Substitutions in a minibinder against a phage protein

The target is a phage protein from Nostocaceae.

Target sequence: MQIKTITYKRIFNAGSYESKHLEMFAEIFEGEDAEEAASRLMEKVERKVREDASQQIESEISQLKQELHDLKKEVERLKAEKDELAGAEEPNPDDIPFDSSTTSNELGNF

Starting binder sequence: NHHRRYDERELAIRLGGARLRLVQDADGNVTAEFRGDPSLDDLRSLRDAFRAARRVGFDDRLMARAMRLLARARIRVVEAQQ

The predicted pose of the binder on its target:
């Protein structure tokens, strides 16, 4: 008795959130070349795995690019806020208090 | 980089009097499970299917382990026929 059925399954993770399952089944009839049928079945599964993994990776790259863009905008906003605060509260040079090392600080005021 | 791991894969084959299941886990180890009373022609057909499995990415060292399993099964079948 020869091979009657072949099942080939892949479990793969092309992204960060979940595993995917892909399974295909073939019945082998009399006169069919079992090695060729097995190769076709497994190659069909492998091709689909590559397609699904590529689509998942492209989606994740697009999402990461958007997140990077949003973060860059937030960094620029925070930099502008920091610069505004620093400029608005610059002390008057005449009012700069110097501590304990008074002689050195007083001479530096010169 | 350090994400070299095999995706899990499973090949299952049914014959008239036997069933084979070949599983490769995330570490690339192959587990072969063989049940039933195969004929010598069944074992020949399984050998041919293993050649196909090797071409799609089952590890060659692990496939050699599976071929030894078939060889031991062949001895058992021959001995049972007397």
């Amino acid at each position: 008795m020869q091979i009657k059925t072949i099942t080939y399954k892949r479990i793969f993770n092309a992204g960060s959130y979940e595993s995917k399952h892909l399974e295909m089944f073939a019945e082998i009839f009399e006169g069919e070349d079992a090695e060729e049928a097995a190769s076709r079945l497994m190659e069909k599964v492998e091709r689909k795995v590559r397609e699904d993994a590529s689509q998942q990776i492209e989606s994740e790259i697009s999402q990461l690019k958007q997140e990077l863009h949003d973060l860059k905008k937030e960094v620029e906003r925070l930099k502008a806020e920091k610069d505004e605060l620093a400029g608005a509260e610059e002390p008057n040079p005449d009012d700069i208090p110097f501590d304990s090392s008074t002689t050195s600080n007083e001479l530096g005021n010169f | 980089n350090h994400h070299r791991r095999y995706d899990e894969r499973e090949l299952a084959i049914r014959l008239g009097g036997a069933r084979l299941r070949l599983v490769q886990d995330a570490d690339g180890n192959v587990t072969a499970e063989f049940r039933g009373d195969p004929s010598l022609d069944d074992l020949r057909s399984l050998r041919d299917a293993f050649r196909a499995a090797r071409r799609v990415g089952f590890d060659d060292r692990l496939m050699a382990r599976a071929m030894r399993l078939l060889a031991r099964a062949r001895i058992r079948v021959v001995e049972a026929q007397q």

All structures and effects on binding described here are computed predictions, not measurements.

1. In the Asp48→Arg variant, predicted recognition of the target is improved over the starting design. Asp48, in the binder's first helix, puts a negative charge beside target Glu35. Arginine lies against that glutamate and forms salt bridges with it and target Asp33, so the gain probably comes from turning repulsion into attraction. This candidate becomes the running best.

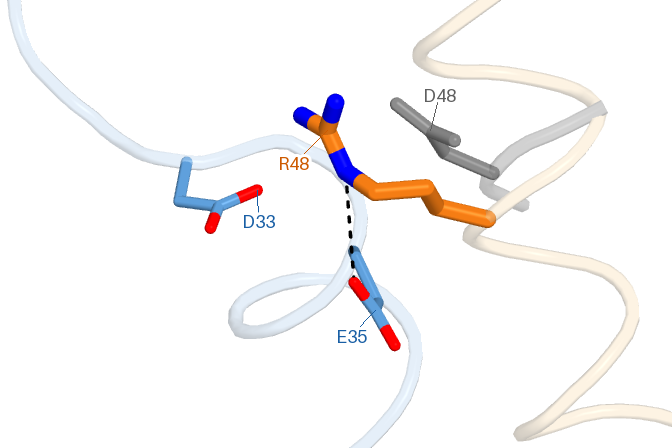
Asp48→Arg beside target Asp33 and Glu35, with the old side chain gray, the new one orange and target residues blue. In every panel, a dashed line is a polar contact in that particular model; the text counts only contacts that most of the models share.

2. If Leu11→Ile, Ala12→Arg, Arg47→Ala and Arg48→Asp are engineered into this binder, the target is expected to find it a far looser partner. The candidate cannot be placed reliably, so its contacts are unknown. Restoring the acid at position 48 is a plausible cause, as is disturbing Leu11, which rests against target Tyr8 and Met42. None of these substitutions is kept.

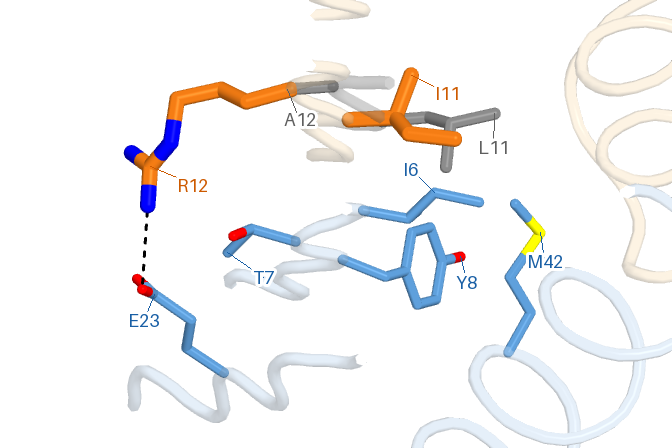
Leu11→Ile and Ala12→Arg near target Ile6, Thr7, Tyr8 and Met42.

3. In terms of predicted binding, Asp7→Glu makes the binder far inferior to the running best. Asp7, on the binder's first strand, forms a salt bridge with target Arg10. The longer glutamate touches that arginine without pairing charges, and binder Ile13 loses contact with target Ile6. These losses may contribute, though they hardly explain so large a drop. Asp7 stays.

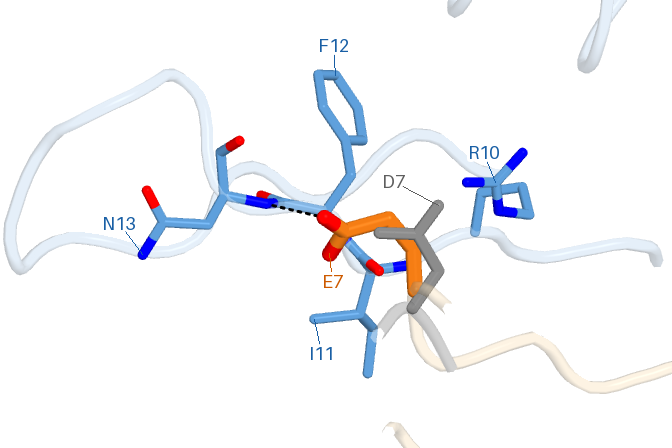
Asp7→Glu near target Arg10 through Asn13.

4. According to the structural model, combining Asp7→Glu, Glu8→Gln and Ser39→Thr greatly decreases binding to the target. No dependable arrangement of the complex emerges. Glu7 is the likeliest cause, having been damaging alone in this same background, and the candidate is dropped.

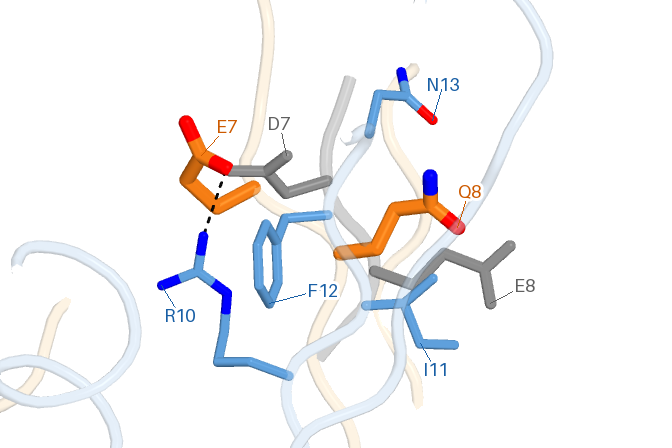
Glu8→Gln and Asp7→Glu near target Arg10 through Asn13.

5. With Arg5→Thr, Leu11→Met and Arg51→Lys, predicted recognition of the target is poorer than in the running best. Thr5 and Lys51 settle against target Asn13 and Glu35, respectively, which the arginines only graze. Met11, however, keeps target Met42 while losing target Tyr8. That loss of hydrophobic packing may outweigh the gains, and the set is discarded.

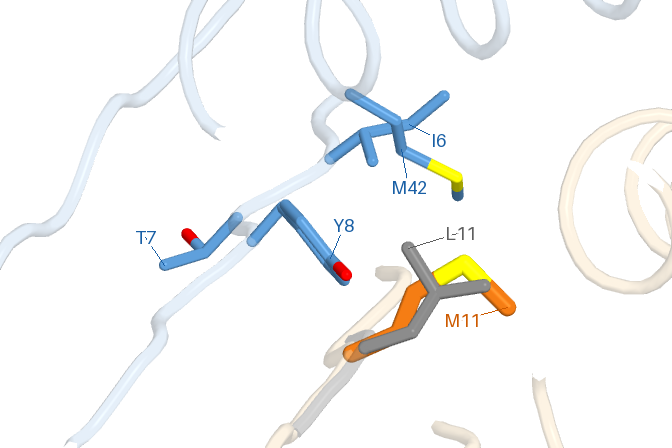
Leu11→Met near target Ile6, Thr7, Tyr8 and Met42.

6. If Arg5→Phe, Ala12→Thr and Leu15→Val are built into the first strand, the target is predicted to find the binder a tighter partner. Phe5 makes a nonpolar contact with target Ala14, while neighboring binder Tyr6 gains packing with target Phe12 and Asn13 and a hydrogen bond to target Ser19. Thr12 preserves the backbone pairing with target Thr7, and Val15 keeps target Lys4 but leaves target Ala34. The added packing may help, as may the preference of threonine and valine for strands, but no single substitution can be credited. All three are carried forward.

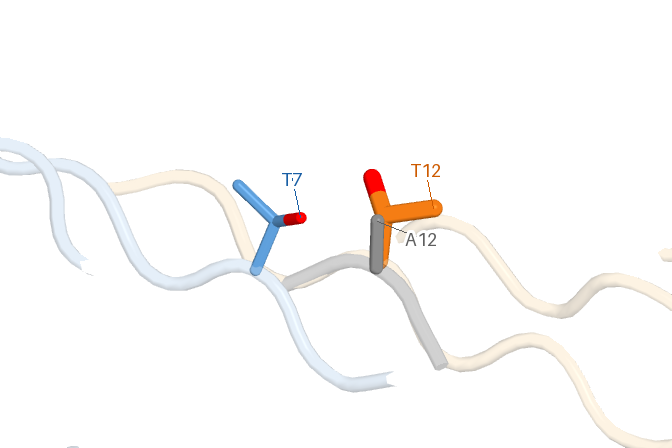
Ala12→Thr beside target Thr7.

7. For binding the target, Phe5→Met, Arg9→Lys, Glu10→Gln and Phe58→Leu are predicted to make the binder far inferior to the running best. Beforehand, Arg9 hydrogen-bonds to target Tyr8 and forms a salt bridge with target Glu46, while Phe5 and Phe58 meet target Ala14 and Tyr8. Lysine and the nonaromatic replacements may reproduce these contacts poorly, but the candidate's position is too uncertain to tell. It is set aside.

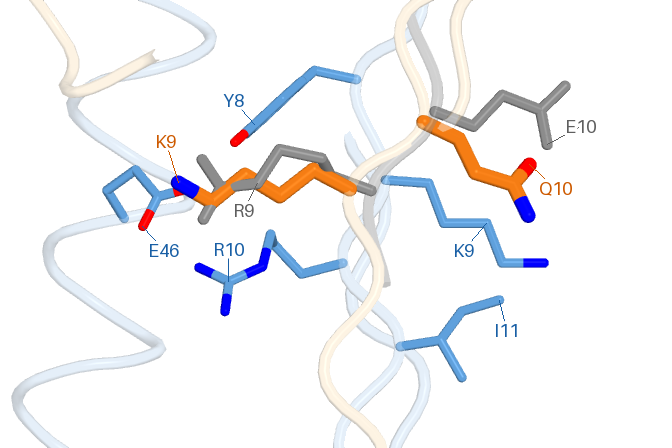
Arg9→Lys and Glu10→Gln near target Tyr8 through Ile11 and Glu46.

8. According to the model, Glu8→Gln leaves binding to the target essentially unaffected. Either residue lies against target Ile11 and makes backbone hydrogen bonds with target Arg10 and Ile11, interactions that need no side-chain charge. The running best is unchanged.

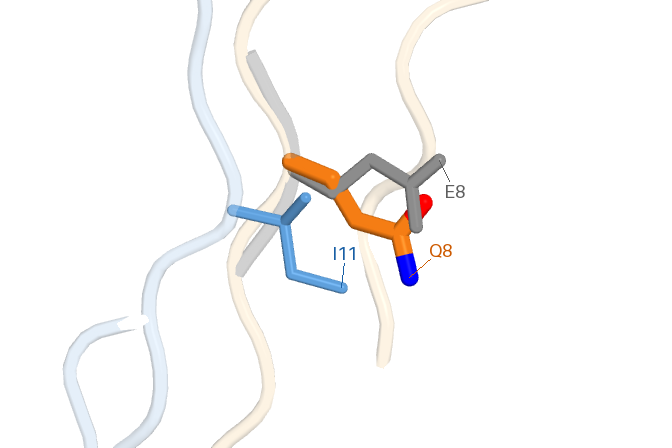
Glu8→Gln beside target Ile11.

9. In the variant carrying Glu8→Gln, Ser39→Thr, Ser45→Ile and Ile75→Arg, predicted recognition is improved over the running best. Gln8 stays paired with target Ile11 but loses the backbone bond to target Arg10. Ile45, in the first helix, gives up serine's hydrogen bond to target Lys4 while still resting against it, and positions 39 and 75 make no lasting target contact. Elsewhere, target Gln2 gains packing from binder Val15 and a hydrogen bond from binder Asp41. A better fit there may explain the gain, although its source is not isolated and Gln8 alone is neutral. This candidate becomes the running best.

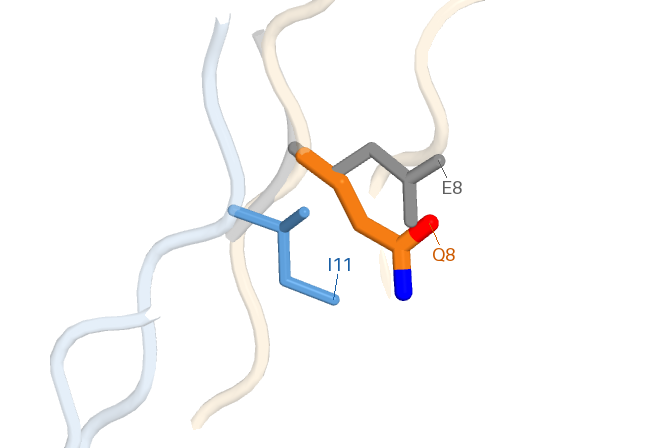
Glu8→Gln with target Ile11.

10. If Leu11→Ile, Thr12→Glu and Val15→Leu are introduced, the target is expected to find the binder a looser partner. Ile11 retains leucine's contacts and adds target Ile6, and Glu12 keeps the backbone pairing. However, Leu15 lacks valine's contact with target Gln2, binder Asp41 and Asp42 lose their hydrogen bonds to that glutamine, and binder Val56 parts from target Glu46. The local gain seems not to repay these losses, and the set is dropped.

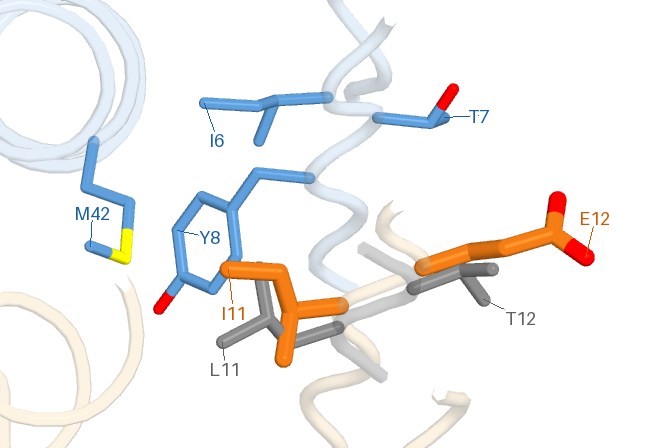
Leu11→Ile and Thr12→Glu near target Ile6, Thr7, Tyr8 and Met42.

11. In terms of modelled binding, Arg4→Trp, Asp41→Thr, Ala49→Arg and Arg55→Ile make the binder far inferior to the running best. No trustworthy complex is available to inspect. Ala49 sits against target Ala34, where arginine might not fit, and replacing Asp41 may cost its hydrogen bond to target Gln2. Nothing is carried forward.

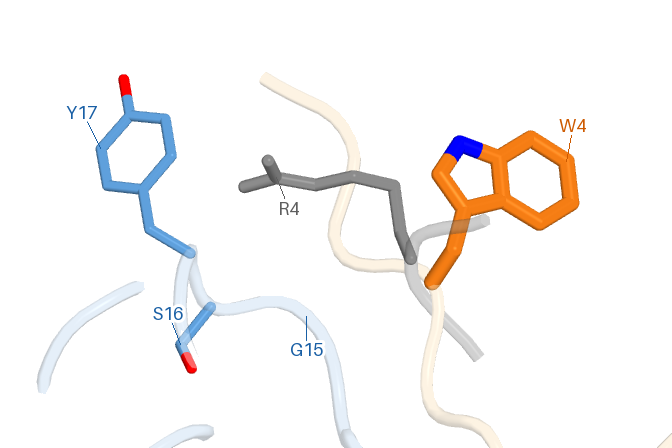
Arg4→Trp, laid onto the earlier design's pose, near target Gly15, Ser16 and Tyr17.

12. According to the structural model, Asp7→Glu in the current background leaves binding about the same. The salt bridge to target Arg10 again disappears, as does binder Arg4's backbone bond to target Gly15. The contrast with candidate 3 suggests that the cost depends on the surrounding sequence, and that this salt bridge is not always needed. Asp7 is retained.

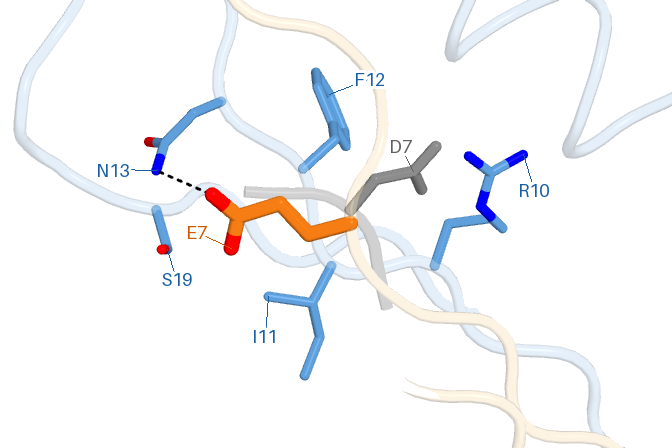
Asp7→Glu near target Arg10 through Asn13 and Ser19.

13. In the Asp37→Glu variant, predicted recognition is about equal to that of the running best. Neither acid in this binder loop steadily engages the target, and the substitution is not kept.

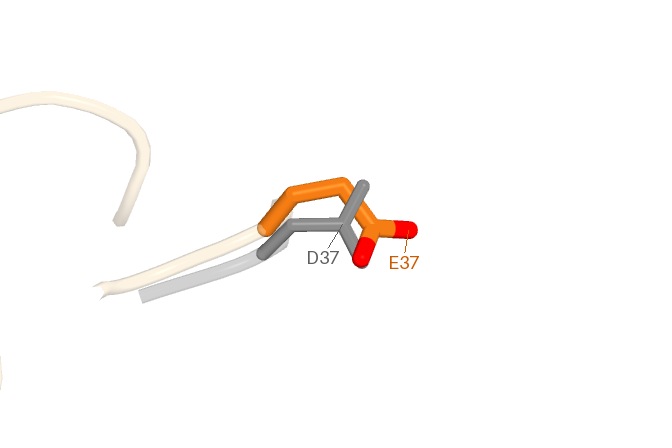
Asp37→Glu, with no target residue close enough to draw.

14. If Asp7→Glu, Ala26→Ser and Leu46→Met are engineered in, the target is expected to find the binder a largely unchanged partner. Here Glu7 keeps the salt bridge to target Arg10 and touches target Phe12, while positions 26 and 46 stay out of steady contact. Glutamate thus gives a similar result with or without the bridge. The running best stands.

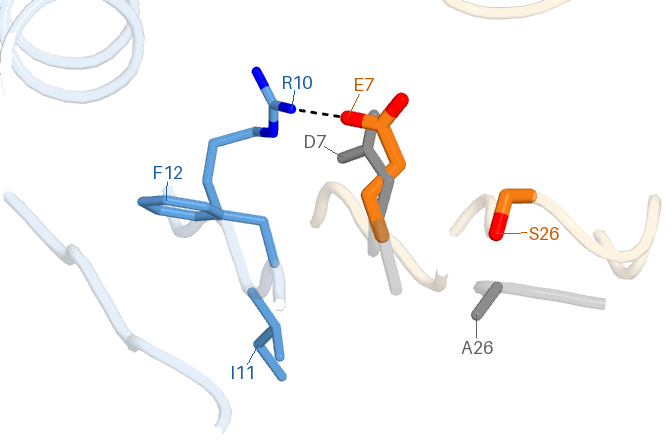
Asp7→Glu and Ala26→Ser, with target Arg10, Ile11 and Phe12.

15. In terms of predicted binding, Arg35→Pro puts the binder on par with the running best. Proline often disrupts strands, but this site on the binder's third strand has no persistent target contact before or after. Arg35 stays.

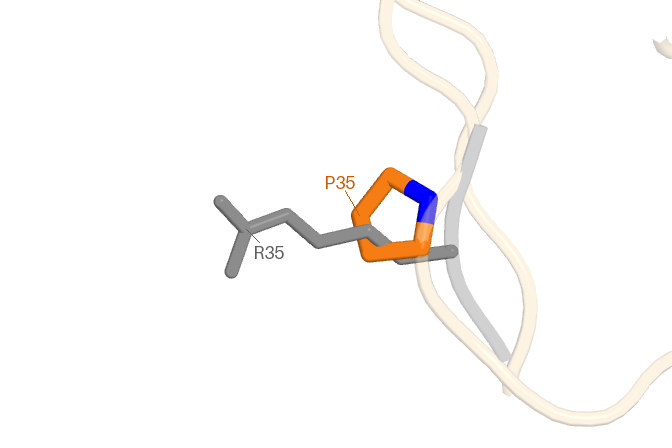
Arg35→Pro, with no target residue near enough to show.

16. According to the model, combining Arg4→His, Arg35→Asp and Gln81→Ala leaves binding practically unaffected. His4 preserves the bond to target Gly15, which involves only backbone atoms, and the other sites do not engage the target. The candidate is not adopted.

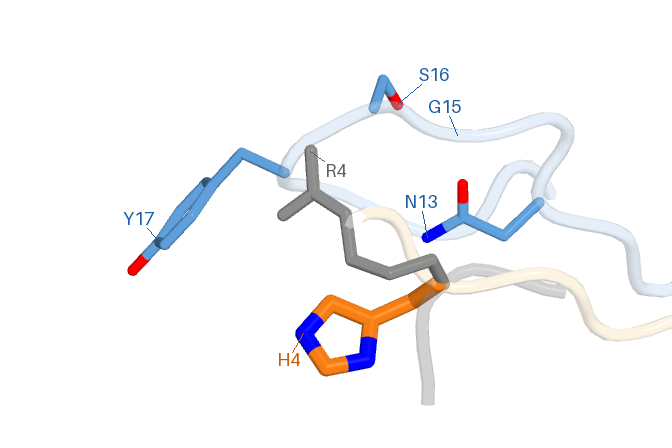
Arg4→His near target Asn13, Gly15, Ser16 and Tyr17.

17. With Tyr6→Trp, Gln8→Trp, Leu11→Met and Arg48→Gly, predicted recognition is poorer than in the running best. The tryptophans keep the strand pairing and add contacts with target Ser19 and Lys9. Yet Met11 again loses target Tyr8, and Gly48 forfeits the salt bridges to target Asp33 and Glu35. These losses probably dominate, in line with candidates 1 and 5, and the set is discarded.

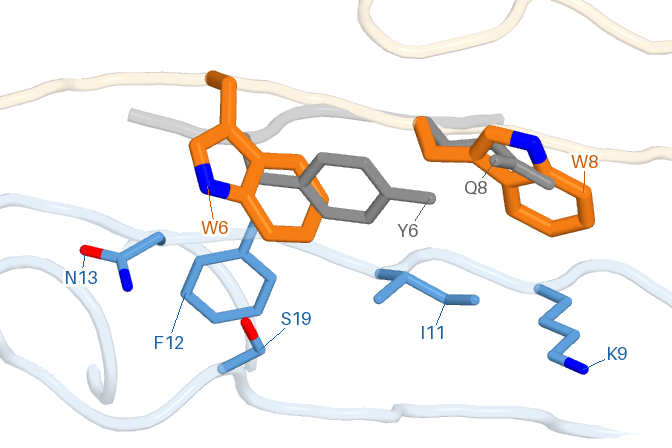
Tyr6→Trp and Gln8→Trp near target Lys9, Ile11, Phe12, Asn13 and Ser19.

18. If Phe5→His, Tyr6→Phe, Gln8→Gly and Val56→Asn are introduced, the target is predicted to find the binder much the same partner. His5 loses target Ala14, and Asn56 keeps target Met42 but not target Tyr8 or Glu46. Phe6 and Gly8 still pair with the target backbone at Asn13 and Ile11, which may explain why the reduced packing is tolerated. The running best is retained.

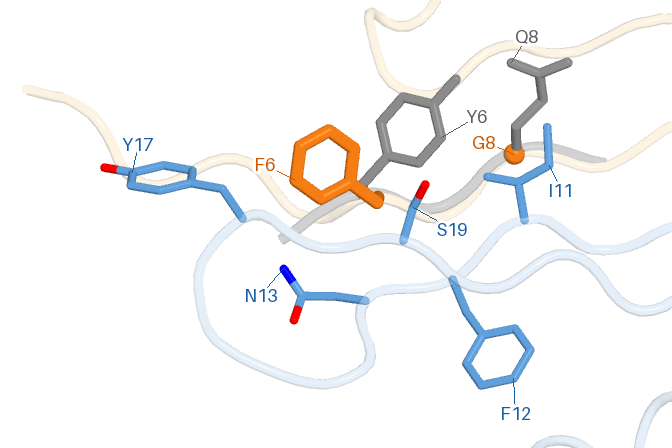
Tyr6→Phe and Gln8→Gly near target Ile11, Phe12, Asn13, Tyr17 and Ser19.

The overall best is candidate 9, predicted to bind far better than the starting design, with a confidently modelled interface. It carries Arg5→Phe, Glu8→Gln, Ala12→Thr, Leu15→Val, Ser39→Thr, Ser45→Ile, Asp48→Arg and Ile75→Arg.

Final binder sequence: NHHRFYDQRELTIRVGGARLRLVQDADGNVTAEFRGDPTLDDLRILRRAFRAARRVGFDDRLMARAMRLLARARRRVVEAQQ

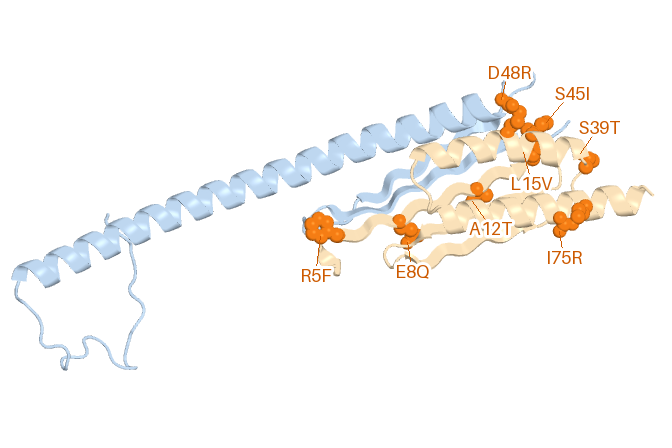
The final complex, with the target pale blue, the binder pale orange and side chains that differ from the start as orange spheres.

The predictions favor a binder whose first strand and flanking loops, positions 4 to 16, pair with the target backbone from Gly15 to Ile3. Positions 4 and 8 bond through the backbone and accept varied side chains. Hydrophobic binder residues Leu11, Val56 and Phe58 cover the patch formed by target Tyr8 and Met42, although position 56 tolerates asparagine in one combination. The clearest preference is for arginine at position 48, facing target Asp33 and Glu35. The favored design also sets Arg9 against target Glu46, aromatic residues at positions 5 and 6, and Val15, Asp41 and Asp42 around target Gln2.

The predictions argue against an acid at position 48. Less certainly, because these changes occur only in combinations, they also discourage glycine there, replacing Leu11, Arg9 or Phe58, enlarging Ala49, and giving up the hydrogen bonds to target Gln2.